Substitutions in a minibinder against a bacterial ABM domain-containing protein

The target was a bacterial ABM domain-containing protein with this sequence: MIYNNVLLTVKNTDDVDTVRELLAEQARLSREEPGCERFEVYHSQADRQQFMLVERWQTAVDLAQHKEAKAFTELYIPKVIPLVERVPHLSDMVWP

Starting binder: NFVDEVLEAFAPLSDDNFFVSLIKFYGRKAKKARKAGDTEAYERYVKLIKELIKWYIEEVRAAQ

Predicted starting complex, target first:
């Protein structure tokens, strides 16, 4: 199991609603992909520019295939990435 | 070839960088697509690579 957590900070406040909608669509599409066990998007209440992605992929192969999927190649890279700063938190599960 | 040159230029850079890792990933996929004669896939990977290079350069310049 791959635990791919990501912090995304929206660069410009005017883009917050756009990023929120793009990430919701990305999550909906990604959850249909092979090996996607969890894909959740959280919008911080304390910092409205801050989003958290909580992703679980069965295998490293599934995560590699995600990088070729529509959610990643058509939404994330071209539309989300230019609007945010990304901090990855690939993780181990401390308590199952 | 553009893809060969990109892979050579990015080879010494750390895979810890999001853009570098994806440039290498799509670069390898582009080489396979070209060898297979899959022009549509090749052009799709090249488009992604060009976008990622743009973002990488902007990141590097912003860090200066």
């Amino acid at each position: 199991m791959i635990y791919n957590n990501v912090l995304l900070t929206v660069k410009n406040t005017d883009d917050v609603d756009t990023v929120r909608e793009l990430l919701a669509e990305q999550a909906r599409l990604s959850r249909e992909e092979p090996g996607c066990e969890r894909f959740e998007v959280y919008h911080s209440q304390a910092d409205r520019q801050q989003f958290m992605l909580v992703e679980r992929w069965q295998t490293a192969v599934d995560l590699a295939q995600h990088k070729e999927a529509k959610a990643f190649t058509e939404l994330y890279i071209p539309k989300v990435i230019p609007l945010v700063e990304r901090v990855p938190h690939l993780s181990d599960m401390v308590w199952p | 070839n553009f893809v060969d040159e990109v892979l050579e230029a990015f080879a010494p850079l750390s895979d810890d960088n999001f853009f570098v890792s994806l440039i290498k990933f799509y670069g390898r996929k582009a080489k396979k697509a070209r060898k297979a004669g899959d022009t549509e896939a090749y052009e799709r990977y090249v488009k992604l690579i060009k976008e990622l290079i743009k973002w990488y350069i902007e990141e590097v310049r912003a860090a200066q």

All structures and outcomes here were computed, and none was measured in the laboratory.

1. The first mutant changed Leu48 to Ile in helix 3 of the binder, where the leucine rested against the target's Thr73. In this variant, predicted recognition of the target was poorer, so the starting design remained the baseline. Isoleucine still touched Thr73. The contacts did not explain the drop, though a side chain branched so near the backbone may have suited the helix less well.

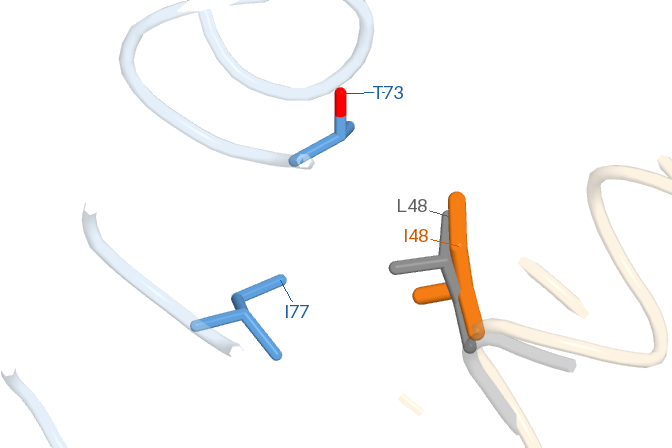
Leu48 to Ile, with the old side chain in gray, the new one in orange and the target's Thr73 and Ile77 in blue. Dashes in these pictures mark polar contacts in a single prediction; a bond that most other predictions lack is treated as absent in the text.

2. Glu51 to Met replaced a helix 3 glutamate that lay against the target's Pro78. Predicted binding improved over the baseline, and Met51 was carried forward. Methionine kept the Pro78 contact and also reached the target's Ile77. A nonpolar side chain probably suited this hydrophobic loop better than a carboxylate, which is costly to withdraw from water.

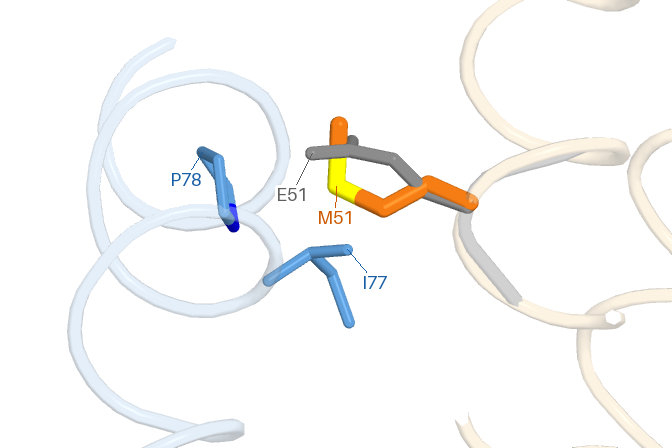
Glu51 to Met beside the target's Ile77 and Pro78.

3. Tyr26 to His altered a helix 2 residue that leaned on the target's Lys67 and hydrogen-bonded to its backbone. Relative to the baseline, the mutant was expected to bind far worse, and it was dropped. Histidine preserved the hydrogen bond but lost the packing. The bond alone was apparently insufficient, and the smaller, more polar ring may have filled the site poorly.

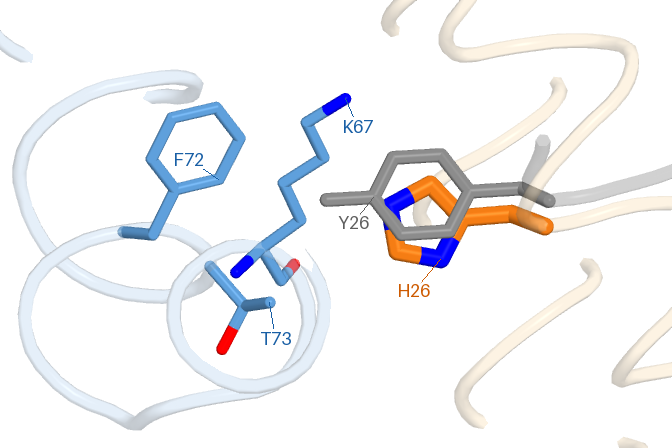
Tyr26 to His near the target's Lys67, Phe72 and Thr73.

4. Met51 to Leu revisited the binder position touching the target's Ile77 and Pro78. Modelled binding stayed about where it was, and methionine was retained. Leucine touched only Pro78, suggesting that the earlier gain owed more to replacing glutamate with a nonpolar residue than to reaching Ile77.

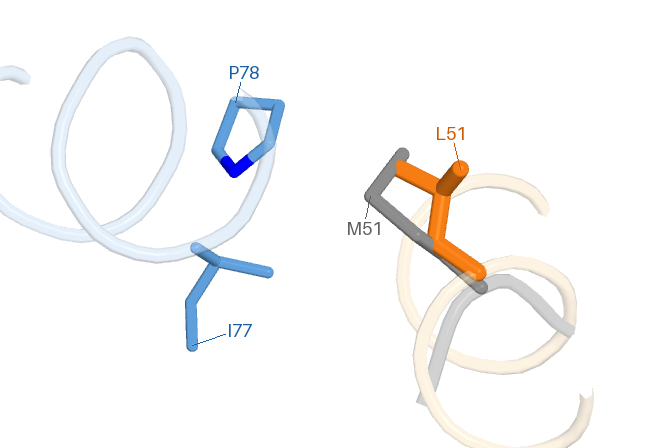
Met51 to Leu with the target's Ile77 and Pro78.

5. Tyr26 to Asp exchanged the binder ring that lay on the target's Lys67, and bonded to its backbone, for a short acidic side chain. Predicted recognition was far poorer in this variant, and Tyr26 stayed. The mutant could not be placed reliably on the target, so its contacts were unknown. Aspartate probably lacked both the reach and the nonpolar surface of tyrosine.

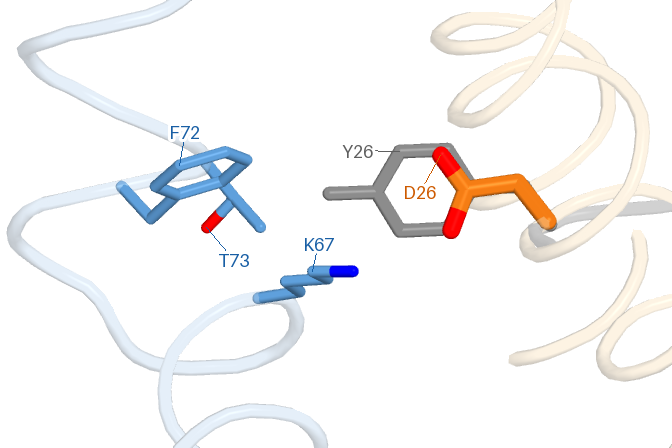
Tyr26 to Asp, laid onto the earlier design's pose, with the target's Lys67, Phe72 and Thr73.

6. Lys29 to Arg changed a helix 2 residue that lay against the target's Glu68 and formed a salt bridge with it. Computed binding held steady versus the baseline, which kept its lysine. Arginine made the same contacts, so either long, positively charged side chain seemed to serve.

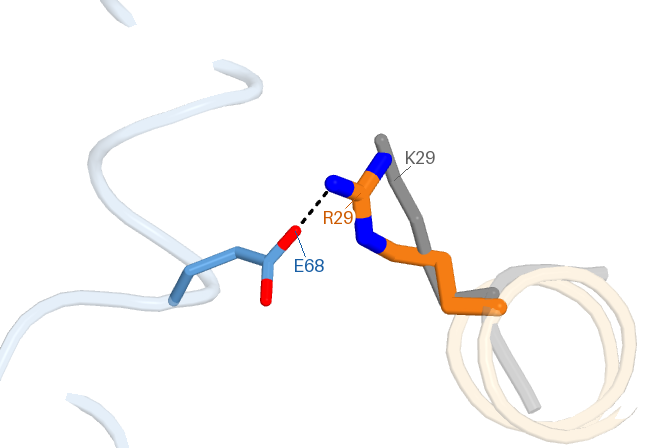
Lys29 to Arg next to the target's Glu68.

7. Phe25 to Tyr added a hydroxyl to a helix 2 ring that sat against Ala64, Lys67 and Glu68 on a target helix. Relative to the baseline, the mutant was predicted to bind about the same, and it was not adopted. Tyrosine left Ala64, stayed on Lys67 and Glu68, and hydrogen-bonded to Glu68, while the binder's Trp55 gained a hydrogen bond to the backbone of the target's Ile77. However, the binder's Lys29 lost its packing and salt bridge with Glu68, and its Tyr26 no longer rested on Lys67. The gains and losses may have cancelled.

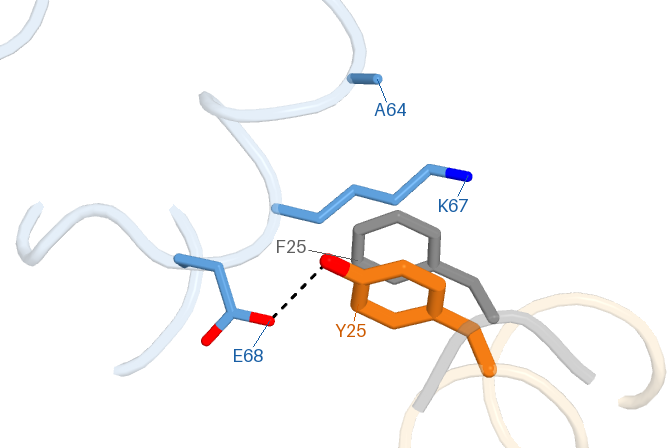
Phe25 to Tyr alongside the target's Ala64, Lys67 and Glu68.

8. Leu52 to Arg replaced a helix 3 leucine in contact with the target's Ile77. Predicted binding went down sharply, and the substitution was discarded. No trustworthy bound arrangement emerged. A long, charged side chain was probably hard to accommodate at this nonpolar spot.

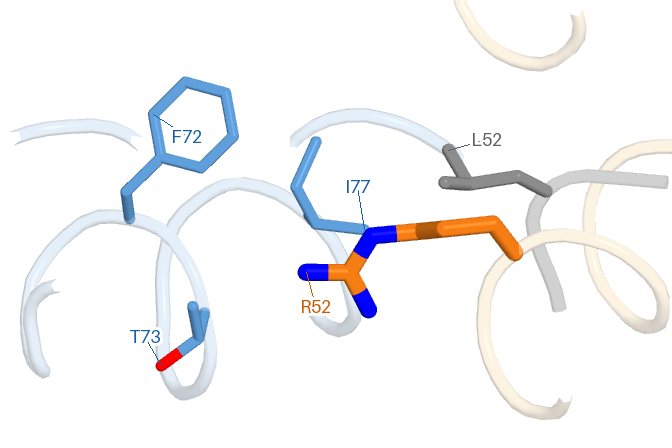
Leu52 to Arg near the target's Phe72, Thr73 and Ile77.

9. Trp55 to Tyr changed the helix 3 aromatic residue that touched the target's Pro82. In this variant, modelled recognition was better, and Tyr55 joined Met51 in the baseline. Tyrosine lay against the target's Ile77, Ile81 and Pro82 and hydrogen-bonded to the Ile77 backbone. Its slimmer ring likely fitted closer to the hydrophobic surface, with the hydroxyl satisfying a backbone group exposed in the loop.

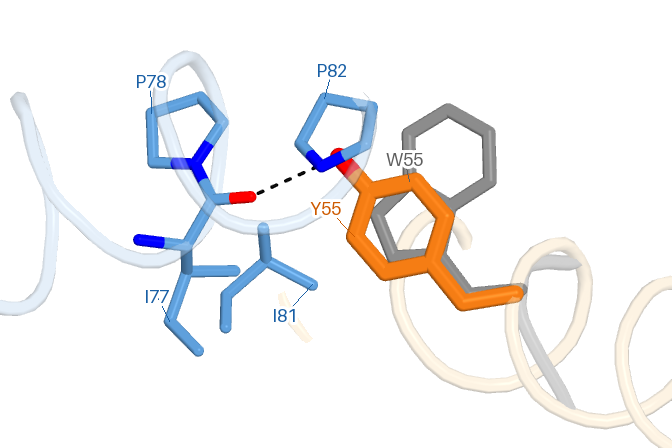
Trp55 to Tyr with the target's Ile77, Pro78, Ile81 and Pro82.

10. Phe25 to Met put a flexible chain in place of the binder ring spanning the target's Ala64, Lys67 and Glu68. Predicted binding was level with the baseline, so Phe25 remained. Methionine touched only Lys67, and the binder's Tyr26 lost its packing on that residue. The ring's broader coverage appeared to contribute little.

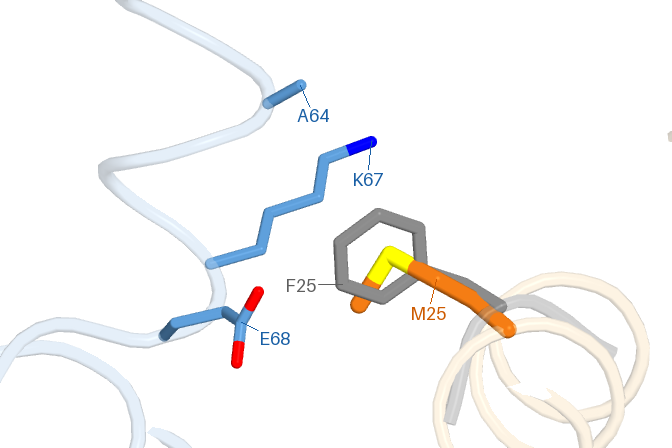
Phe25 to Met beside the target's Ala64, Lys67 and Glu68.

11. Leu48 to Ser shortened a binder side chain that, in the current baseline, touched the target's Thr73 and Ile77. Against that baseline, the mutant was expected to bind worse and was set aside. Serine made no lasting contact with the target, although the binder's Met51 regained a contact with Ile77. Together with the isoleucine result, this suggested that both the nonpolar bulk and the shape of leucine mattered.

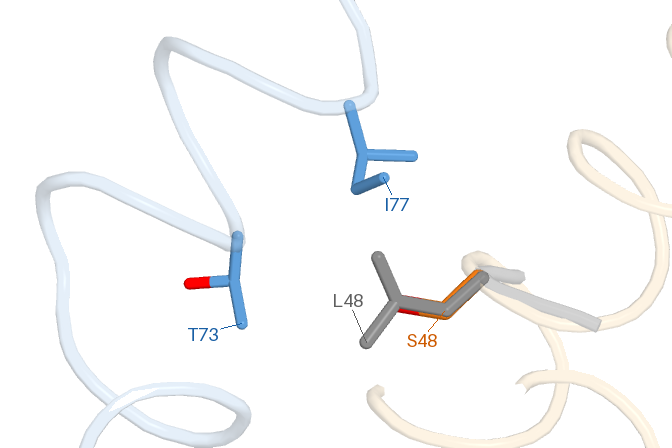
Leu48 to Ser near the target's Thr73 and Ile77.

12. Phe25 to Asp introduced a negative charge where the binder met the target's Ala64, Lys67 and Glu68. Computed binding stayed put, as did the baseline. Aspartate gave up the ring's packing and sat near the like-charged Glu68. The binder's Tyr26 shifted its packing from Lys67 to the target's Ile77, which the binder's Phe18 stopped touching. Tolerance of even this charge pairing suggested that position 25 lay at a forgiving edge of the interface.

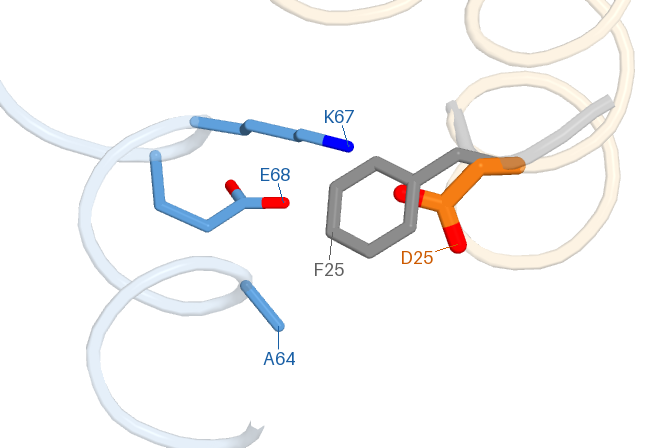
Phe25 to Asp with the target's Ala64, Lys67 and Glu68.

13. Phe18 to Val replaced a helix 2 ring nestled among the target's Phe72, Ile77, Ile81 and Arg86. Predicted recognition was poorer in the valine variant, which was not kept. Valine reached only Arg86, while the binder's Tyr26 picked up Ile77. The small, branched side chain was probably a poor stand-in for a broad aromatic ring.

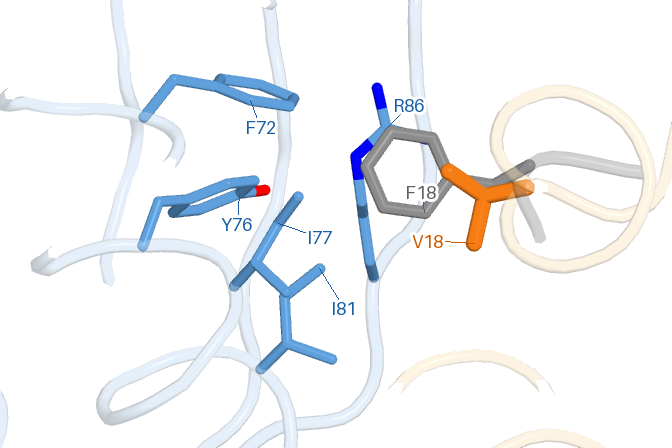
Phe18 to Val among the target's Phe72, Tyr76, Ile77, Ile81 and Arg86.

14. Phe18 to Gln placed a polar amide at the same binder site, where the ring met the target's Phe72, Ile77, Ile81 and Arg86. Modelled binding deteriorated versus the baseline, and Phe18 stayed. Again only the Arg86 contact survived, and the binder's Tyr26 gained Ile77. Glutamine is longer than valine, but likely matched these largely hydrophobic surroundings poorly.

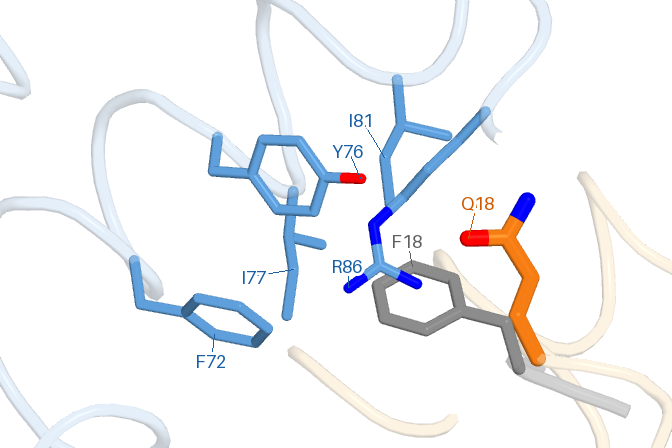
Phe18 to Gln with the target's Phe72, Tyr76, Ile77, Ile81 and Arg86.

15. Ala36 to Lys changed a helix 2 residue that had no persistent contact with the target. Relative to the baseline, the mutant was predicted to bind about equally well, and alanine was retained. Lysine did not engage the target either, presumably because the position lay outside the interface.

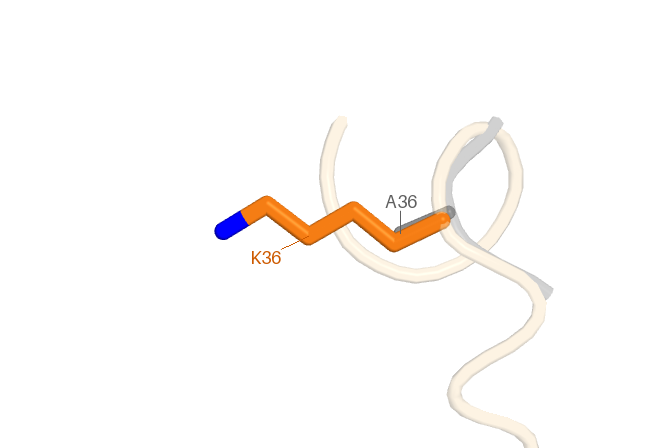
Ala36 to Lys, with no target residue close enough to be drawn.

16. Phe18 to Tyr added a hydroxyl to the binder ring touching the target's Phe72, Ile77, Ile81 and Arg86. Predicted binding was essentially unchanged, and the baseline kept phenylalanine. Tyrosine touched only Arg86, just as valine and glutamine had, so these contacts did not explain the different outcomes. An aromatic ring of this size may have mattered more than any particular contact.

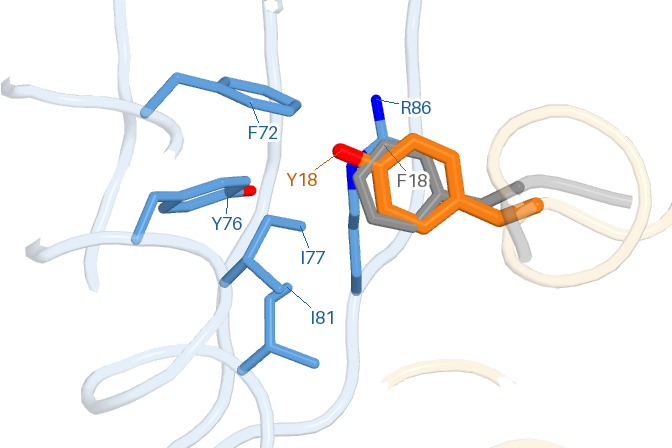
Phe18 to Tyr near the target's Phe72, Tyr76, Ile77, Ile81 and Arg86.

17. Leu52 to Gly removed a binder side chain that rested on the target's Ile77. Computed binding weakened versus the baseline, so Leu52 remained. Glycine made no stable target contact, though the binder's Met51 again reached Ile77. The substitution probably left a gap and may also have loosened helix 3, since glycine is a poor helix former.

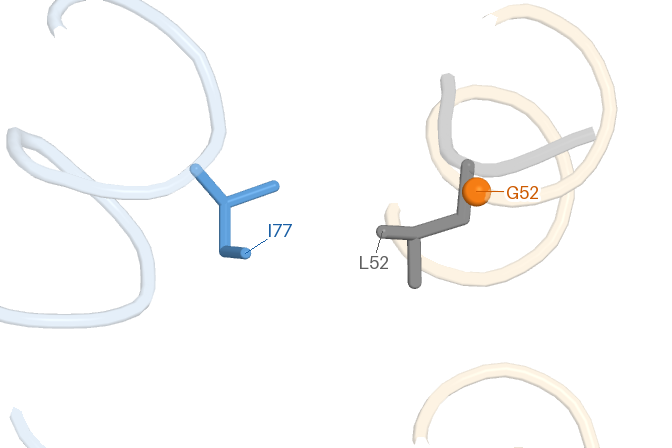
Leu52 to Gly beside the target's Ile77.

18. Phe18 to Pro again replaced the binder ring that met the target's Phe72, Ile77, Ile81 and Arg86. Relative to the baseline, the mutant was expected to bind worse, and it was dropped. Proline touched the target's Pro88 instead, and the binder's Tyr26 gained Ile77. Loss of the aromatic ring was again a likely cause, perhaps compounded by proline's constraint on the backbone.

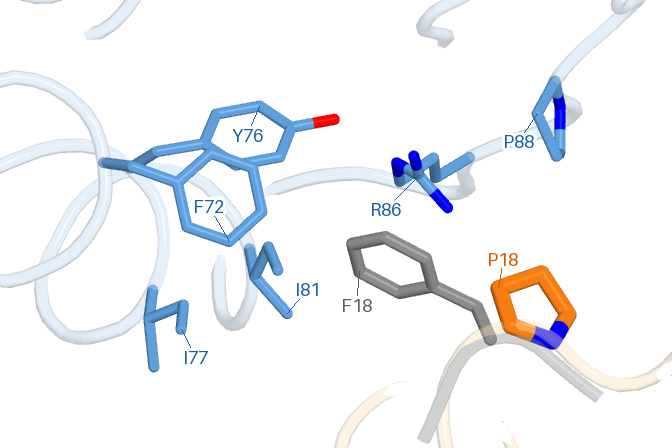
Phe18 to Pro with the target's Phe72, Tyr76, Ile77, Ile81, Arg86 and Pro88.

The best design overall carried Glu51 to Met and Trp55 to Tyr. It was predicted to bind far better than the starting binder, and its interface was modelled with confidence.

Final binder: NFVDEVLEAFAPLSDDNFFVSLIKFYGRKAKKARKAGDTEAYERYVKLIKMLIKYYIEEVRAAQ

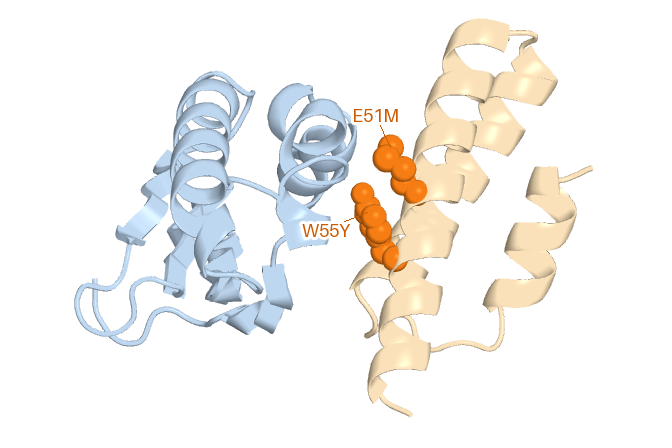
The whole final complex, with the target in pale blue, the binder in pale orange and the binder's changed side chains, Met51 and Tyr55, as orange spheres.

The predictions favored a nonpolar face on binder helix 3, laid along the target from Thr73 through the Ile77 and Pro78 loop to Ile81 and Pro82. That meant leucine at binder positions 48 and 52, methionine or leucine at 51, and tyrosine at 55, where it combined packing with a backbone hydrogen bond. On helix 2, they favored phenylalanine or tyrosine at 18, and tyrosine at 26, bonded to the backbone of the target's Lys67.

Binder positions 25 and 36 tolerated every substitution tried, and 29 accepted lysine or arginine opposite the target's Glu68. The binder's Phe19 and Leu22 added nonpolar contacts and its Tyr45 hydrogen-bonded to Glu68, but none of these was varied. The predictions argued most strongly against histidine or aspartate at 26 and arginine at 52. They also disfavored the nonaromatic residues tried at 18, isoleucine or serine at 48, and glycine at 52.